User: The target is an ATPase from Streptomyces.

Target sequence: MTDHTQQPVTITSFGYGHAPAPEATAVYDVRAHFRDPHVDPALRHQTAESPDVFATVMNTPGVAALVDCIVHTVFSYRAGPTPAPITIAIGCVGGRHRSAAIAIRVAQILAGAQMPATLEHRDIARPVIARPETSTGDTAPATAAGGR

Starting minibinder: NLSEKAKEILRSIMRFIIEEGISESLAERMLEYAFKNGGLDEKTYEKLLEAIKKGYKSDKKEIIKVFKKYIKQ

Co-folded model of the target and the binder:
């Protein structure tokens, strides 16, 4: 039935190191099983919007299969008899590499299926996560998150 | 016989196969979505699905040939 508003699909990337997972229909934690995107130091300060970072994450064993699962999850929710917003949250530590790249790819596939999703990167512009402690005695933990 | 929406989905499947790679299961799911959501009749769906299955086993270029034929008709 196309006479009523399709419920929105939102794909959100985030970093557990910056804040807790957002409320979502499903949350995918990619911290533990897909590490490796920091082998090249130059990539550390780029984001998944860079082709090199994107390719590095997509070439990580198991990531393509996880993308498949996430997209199938969205299709399954959409096929349900009761319309409701679909929100998928994907989290790594920093929210700049693994989670952001996976979110981009999921959104690309959904757009190709003519089921466009809103893509949100909660933490992609946040600084690379550093040690919270300094020996200066100031408010170093709070200022590290600010990226000033 | 194909709706414009179905044609766009088929073009996206072809593009993903050629340029970026997608799994057989995602290609099949996108095709199923086109079938269930309009613009693709059952006979066409079955032939395109078989083309996906055969191409992933042998030569993905054959998927492109079959898809292009149905988009043009």
């Amino acid at each position: 039935m196309t006479d009523h508003t399709q419920q929105p699909v939102t794909i959100t990337s985030f970093g557990y190191g910056h804040a807790p997972a957002p409320e979502a229909t499903a949350v995918y934690d990619v911290r533990a099983h897909f590490r490796d995107p920091h082998v090249d130091p130059a990539l550390r300060h780029q984001t998944a919007e860079s082709p090199d970072v994107f390719a590095t994450v997509m070439n990580t064993p198991g990531v393509a299969a996880l993308v498949d699962c996430i997209v199938h999850t969205v299709f399954s929710y959409r096929a349900g008899p009761t319309p409701a917003p679909i929100t998928i949250a994907i989290g790594c530590v920093g929210g700049r590499h693994r989670s952001a790249a996976i979110a981009i790819r999921v959104a690309q596939i959904l757009a190709g299926a003519q089921m466009p999703a809103t893509l949100e990167h909660r933490d992609i512009a946040r600084p690379v996560i550093a040690r919270p402690e300094t020996s200066t005695g100031d408010t170093a933990p709070a200022t590290a998150a600010g990226g000033r | 016989n194909l709706s414009e929406k179905a044609k766009e989905i088929l073009r996206s499947i072809m593009r993903f196969i050629i340029e970026e790679g997608i799994s057989e299961s995602l290609a099949e799911r996108m095709l199923e979505y086109a079938f269930k959501n309009g613009g693709l009749d059952e006979k066409t769906y079955e032939k395109l699905l078989e083309a996906i299955k055969k191409g992933y086993k042998s030569d993905k270029k054959e998927i492109i040939k079959v898809f292009k034929k149905y988009i043009k008709q």

Expert: All structures and outcomes here are computed, and none has been confirmed by experiment.

User: The first mutant changes binder Glu20 to Tyr and Arg29 to Gln. Glu20 forms a salt bridge with target Arg105, and Arg29 rests on target His72 and Phe75. What happens?

Expert: The pair is predicted to be strongly damaging. No reliable bound arrangement emerges, so neither substitution can be singled out, and the starting design remains the running best.

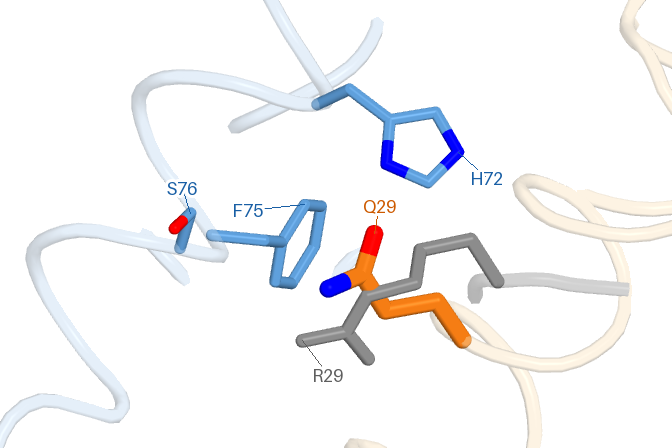
Arg29 to Gln near target His72 and Phe75, with the old side chain gray, the new one orange and target residues blue. Each close-up shows one of several predicted models, with close polar atoms joined by dashes; the text goes by what most predictions agree on, which may be fewer bonds.

User: What about Phe16 to Ile with Arg29 to Asp? Phe16 covers target Ile109 and Gly112.

Expert: This too is predicted to be strongly damaging, with no dependable binding position. Both side chains shrink, which may leave nonpolar target surface uncovered.

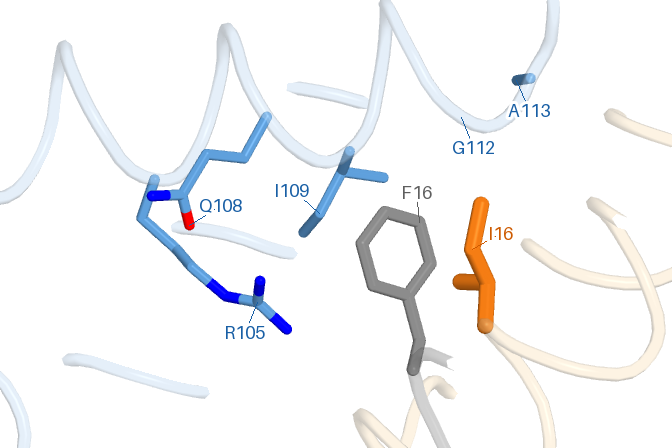
Phe16 to Ile near target Ile109 and Gly112.

User: Suppose Arg29 to Gln accompanies Ile9 to Leu. Ile9 touches target Ala113 and Gln114.

Expert: That is predicted to be advantageous and becomes the running best. Both residues keep their partners, and binder Lys5 gains a backbone hydrogen bond with Gln114. Leucine suits helices better than isoleucine, which may help, though the credit cannot be divided.

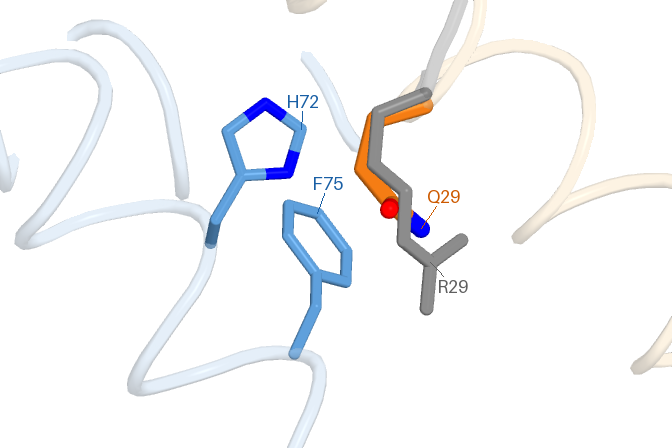
Arg29 to Gln beside target His72 and Phe75.

User: Building on Leu9 and Gln29, what do Glu20 to Gly and Tyr33 to Phe do? Glu20 pairs with target Arg105, while Tyr33 lies against target Phe75 and Met115.

Expert: They are predicted to be damaging. Phe33 keeps its partners, but Gly20 has no lasting contact, and binder Leu9 leaves Gln114. Binder Glu19 takes over the salt bridge, apparently without making up for the missing side chain.

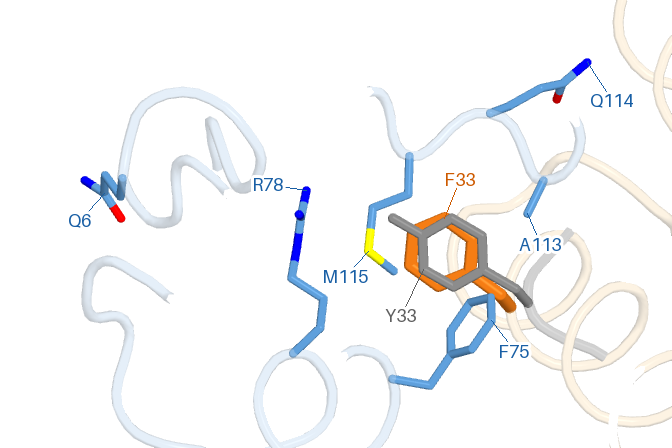
Tyr33 to Phe near target Phe75 and Met115.

User: And Tyr33 to Phe with Lys5 to Asp? Lys5 leans on target Gln114 besides hydrogen-bonding to it.

Expert: The mutant is predicted to be severely damaging, and its placement is uncertain. Short, acidic aspartate may replace lysine's long chain poorly, but Phe33 could also contribute.

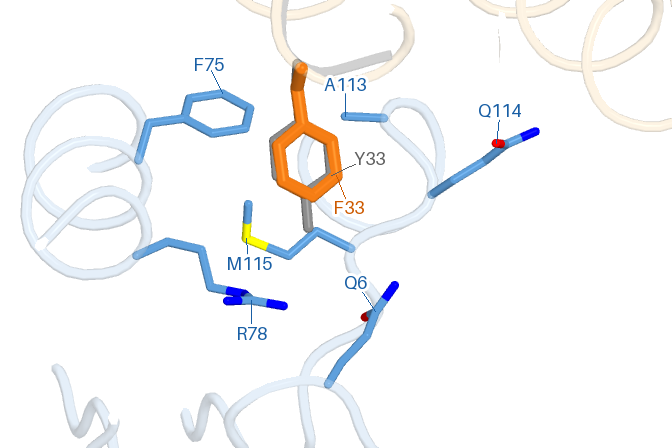
Tyr33 to Phe with target Phe75, Arg78 and Met115.

User: Next come Gln29 to Glu and Asn37 to Tyr. Gln29 contacts target His72 and Phe75, and Asn37 just grazes target Gln6.

Expert: Together they are predicted to be strongly damaging. Glu29 retains both partners, Tyr37 only brushes target Arg78, and binder Leu26 loses His72. A negative charge beside Phe75's ring may be unfavorable, which would also fit the Asp29 mutant.

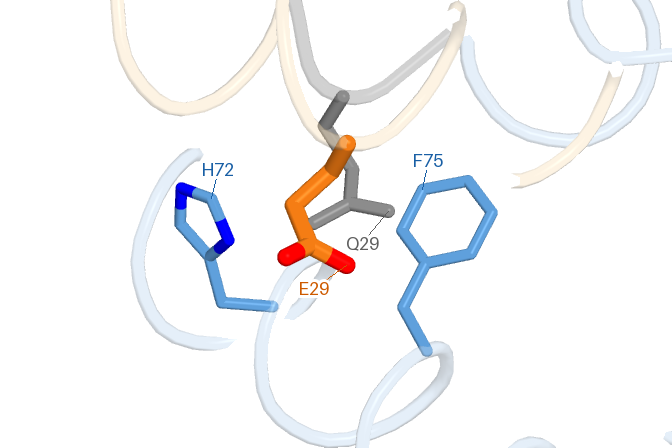
Gln29 to Glu beside target His72 and Phe75.

User: How about Gln29 to Ile with Leu9 to Tyr? Leu9 sits against target Ala113 and Gln114.

Expert: These are predicted to be tolerated, with essentially no change, so the running best stands. Ile29 touches His72 and Phe75, while Tyr9 keeps only Gln114. Binder Lys5 loses Gln114 and Leu26 loses His72, but Phe16 gains Gly112. Nonpolar packing at position 29 may offset the losses.

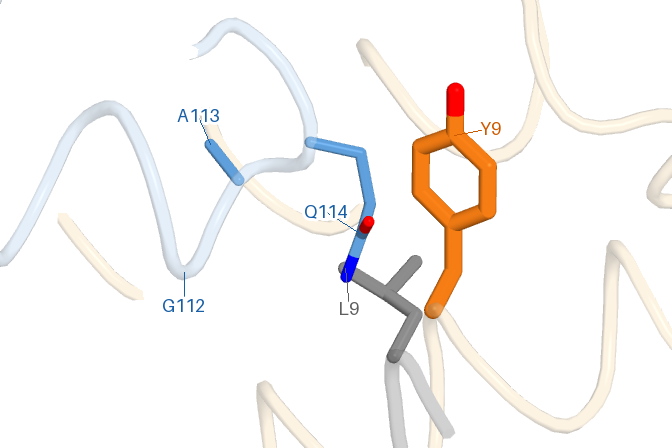
Leu9 to Tyr near target Ala113 and Gln114.

User: Consider Ser12 to Asp and Tyr33 to Glu. Ser12 hydrogen-bonds to the backbone of target Gly112, and Tyr33 covers target Phe75 and Met115.

Expert: The combination is predicted to be highly damaging and gives no trustworthy complex. Aspartate normally cannot donate a side-chain hydrogen bond to a backbone carbonyl, and glutamate probably suits that nonpolar patch poorly.

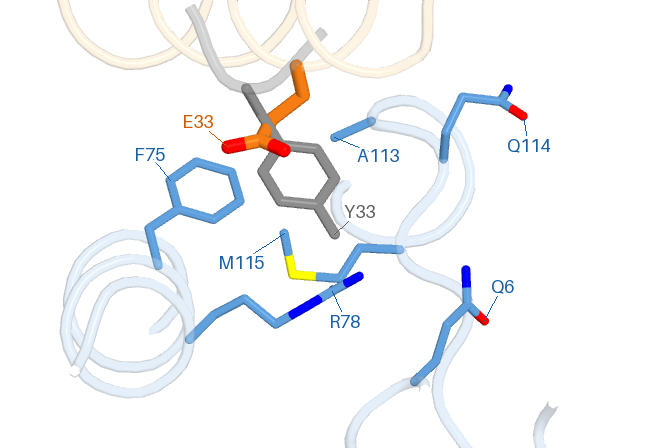
Tyr33 to Glu near target Phe75 and Met115.

User: What if Ser12 to Asn comes with Glu46 to Lys? Glu46, in the binder's third helix, has no regular target contact.

Expert: This is predicted to be advantageous, and both enter the running best. Asn12 preserves the bond to Gly112, plausibly with its amide as donor, and binder Phe16 now touches Gly112 too. Lys46 stays off the interface, though an indirect benefit is possible.

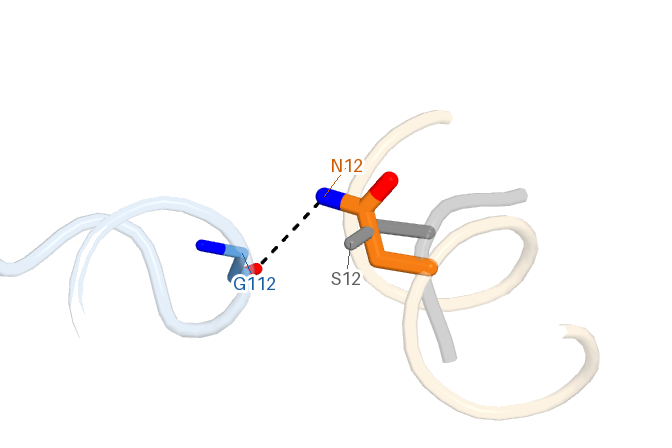
Ser12 to Asn beside target Gly112.

User: From there, take Lys5 to Ile and Gln29 to Thr. Lys5 contacts target Gln114, and Gln29 lies on target His72 and Phe75.

Expert: The result is predicted to be damaging. Ile5 keeps the backbone bond but stops packing against Gln114. Thr29 still touches Phe75 and trades packing on His72 for a hydrogen bond. The shorter side chains probably cover less surface.

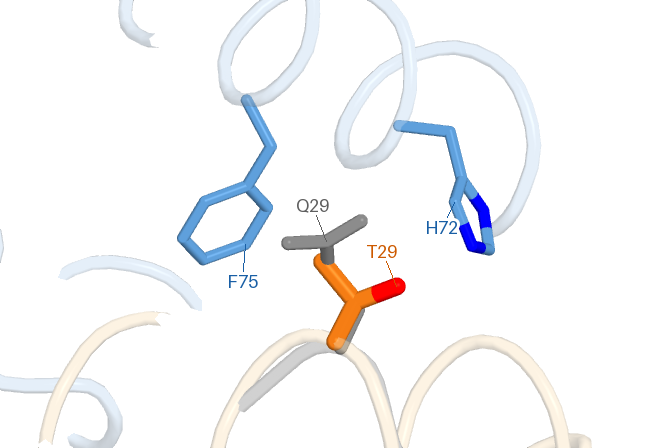
Gln29 to Thr beside target His72 and Phe75.

User: What of Phe16 to Tyr and Leu26 to Met? Phe16 touches target Arg105, Ile109 and Gly112. Leu26 nestles among target Asp68, Val71, His72 and Ile109.

Expert: They are predicted to be damaging. Tyr16 gains a hydrogen bond to target Gln108's backbone but loses Arg105, and Met26 loses His72. Snug packing may matter more here than an added polar bond.

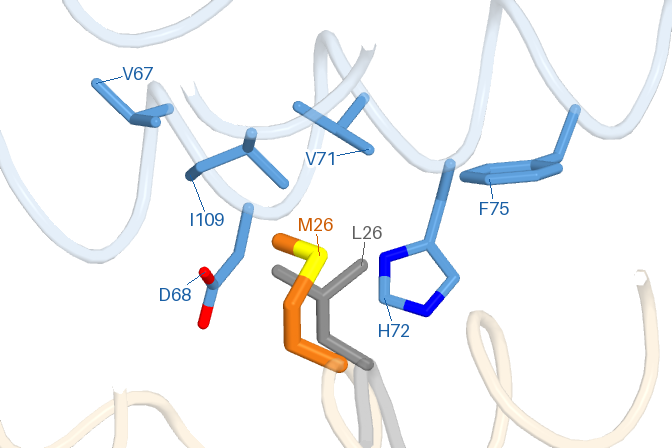
Leu26 to Met among target Asp68, Val71, His72 and Ile109.

User: And Lys5 to Ala with Glu20 to Met? These alter the residues facing target Gln114 and Arg105, respectively.

Expert: Again the mutant is predicted to be damaging. Ala5 keeps only the backbone bond, and binder Leu9 also loses Gln114. Met20 rests against Arg105 without a salt bridge. Thinner coverage of Gln114 may be part of the cost.

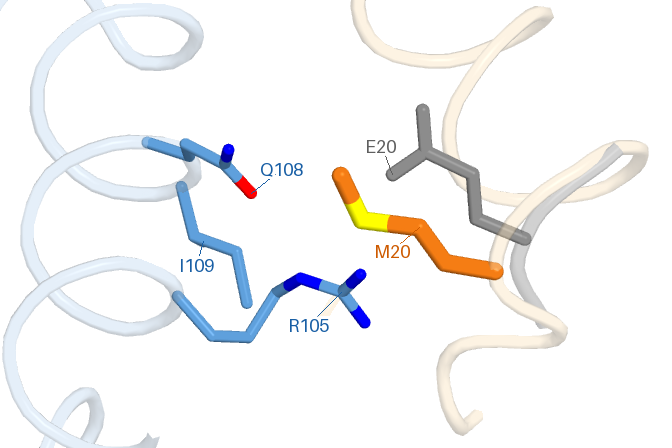
Glu20 to Met near target Arg105 and Ile109.

User: Another mutant combines Glu20 to Tyr with Met30 to Ile. Glu20 has its salt bridge to target Arg105, and Met30 touches target Ala113.

Expert: This pair is predicted to be advantageous and is carried into the running best. Tyr20 spans Arg105 and Ile109, while Ile30 adds Phe75. Binder Leu26 shifts from Ile109 to Phe75, Ser23 gains a backbone bond to Asp68, and Gln29 hydrogen-bonds to His72. Broader packing probably outweighs the lost salt bridge. Tyr20 was also in the first mutant, which fared badly, so its value seems to depend on the surrounding sequence.

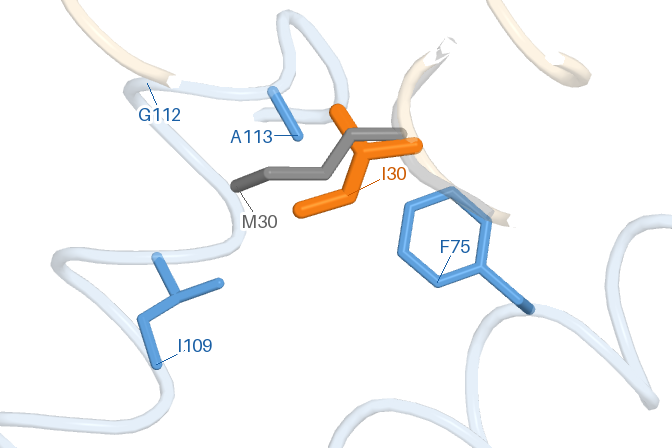
Met30 to Ile near target Phe75 and Ala113.

User: What follows from Ser23 to Ala and Ser25 to Asp? These serines hydrogen-bond to target Asp68 and His72, respectively.

Expert: Replacing them is predicted to be damaging. Ala23 retains only its backbone bond, and Asp25 hardly reaches His72. The small hydroxyls probably help anchor the start of the binder's second helix.

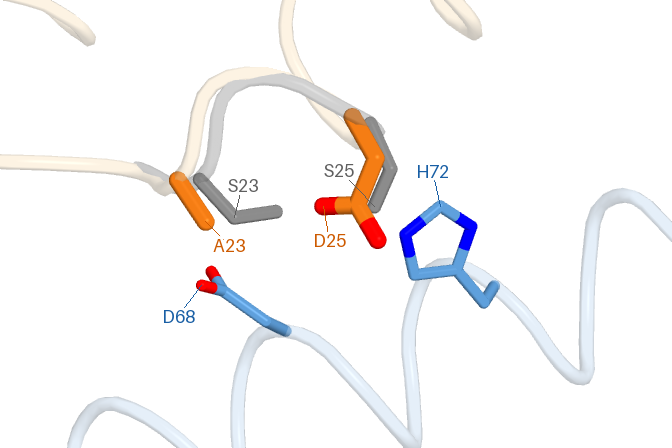
Ser23 to Ala and Ser25 to Asp near target Asp68 and His72.

User: How do Leu9 to Met and Asn37 to Val fare? Leu9 contacts target Ala113 and Gln114, while Asn37 has no consistent partner.

Expert: They are predicted to be strongly damaging. Met9 keeps both contacts, Val37 skims target Met1, and binder Leu26 loses Phe75. These small shifts do not explain so large a decline.

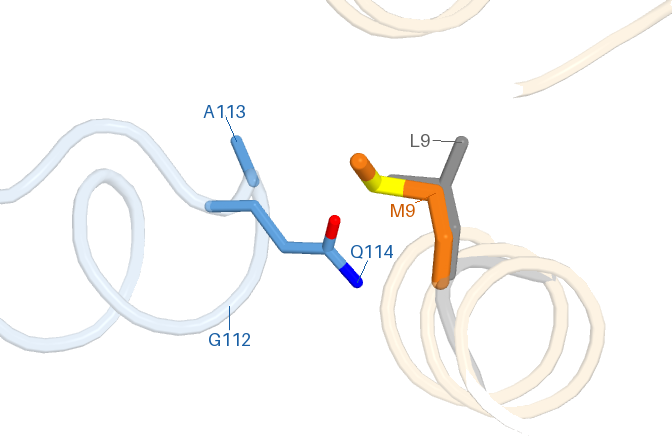
Leu9 to Met near target Ala113 and Gln114.

User: Now take Asn12 to Ile and Ile30 to Pro. Asn12 bonds to target Gly112, and Ile30 meets target Phe75 and Ala113.

Expert: This mutant is predicted to be severely damaging, leaving no credible docked arrangement. Isoleucine's side chain cannot hydrogen-bond, and proline likely disrupts the second helix.

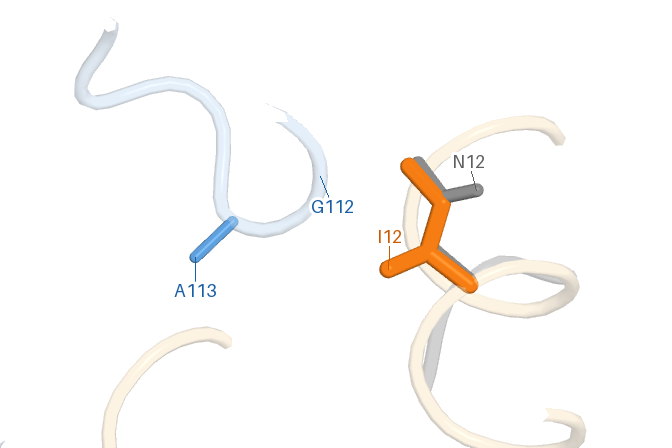
Asn12 to Ile, laid onto the earlier design's pose, near target Gly112 and Ala113.

User: What about Tyr20 to Lys and Tyr33 to Asp? Tyr20 covers target Arg105 and Ile109, and Tyr33 covers target Phe75 and Met115.

Expert: The two are predicted to be strongly damaging. Lys20 loses Ile109 and puts positive charge beside Arg105. Asp33 forms a salt bridge with target Arg78 but loses Met115, and the recently gained bonds from binder Ser23 and Gln29 disappear. The new charge pair seems a poor exchange for aromatic packing.

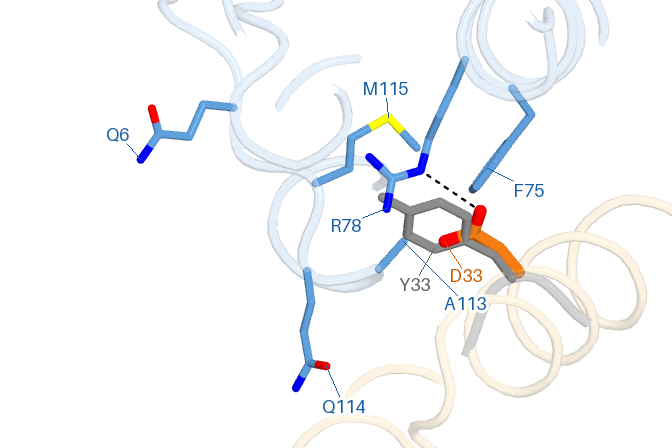
Tyr33 to Asp near target Phe75, Arg78 and Met115.

User: Neither binder Ala6 nor Gly38 steadily touches the target. What do Ala6 to Val and Gly38 to Leu do?

Expert: They are predicted to be damaging. Val6 stays out of contact and Leu38 reaches target Gln114, but binder Lys5 loses its bond there and Leu26 swaps Phe75 for Ile109. Replacing a loop glycine may strain the fold.

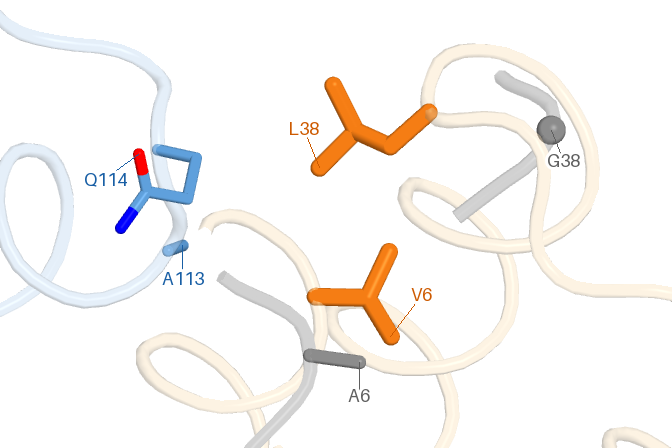
Gly38 to Leu and Ala6 to Val near target Ala113 and Gln114.

User: And Lys5 to Arg with Leu9 to Tyr? Both touch target Gln114, and Leu9 also meets Ala113.

Expert: The pairing is predicted to be damaging. Tyr9 keeps both partners, but Arg5 scarcely touches Gln114 and lacks the backbone bond, while binder Leu26 loses Phe75. Positive charge alone seems insufficient at position 5.

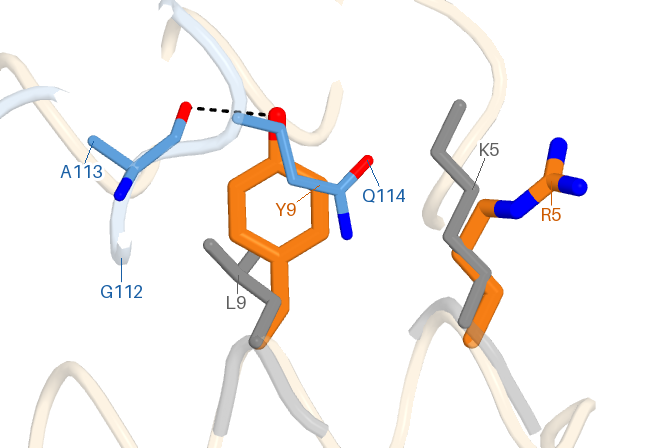
Leu9 to Tyr and Lys5 to Arg near target Ala113 and Gln114.

User: Which design is best overall?

Expert: It is the one carrying Leu9, Asn12, Tyr20, Gln29, Ile30 and Lys46, whose predicted interface is confident and far better than the starting one.

Final sequence: NLSEKAKELLRNIMRFIIEYGISESLAEQILEYAFKNGGLDEKTYKKLLEAIKKGYKSDKKEIIKVFKKYIKQ

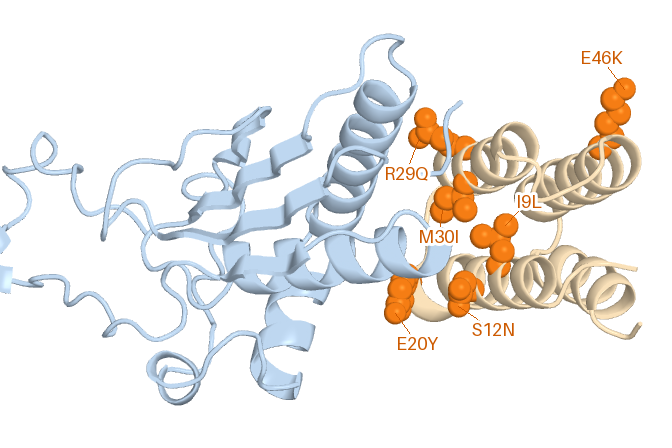
The whole final complex, with the target pale blue, the binder pale orange and side chains that differ from the start as orange spheres.

User: What does this target want from a binder?

Expert: The predictions favor broad nonpolar packing edged by hydrogen bonds, although paired substitutions leave individual contributions uncertain.

On the binder's first helix, they favor Lys5 and Leu9 against target Gln114, a small neutral donor such as Asn12 at target Gly112, and the rings of Phe16 and Tyr20 over target Ile109, with Tyr20 also meeting Arg105. Binder Ser23 and Ser25 supply hydroxyls for target Asp68 and His72. On the second helix, hydrophobic Leu26 and Ile30, uncharged Gln29 and aromatic Tyr33 surround target Phe75, with Tyr33 extending to Met115.

The predictions disfavor acidic residues at binder positions 5, 12, 25, 29 and 33, lysine facing target Arg105, proline within the second helix, and added hydrogen bonds or salt bridges that come at the expense of packing.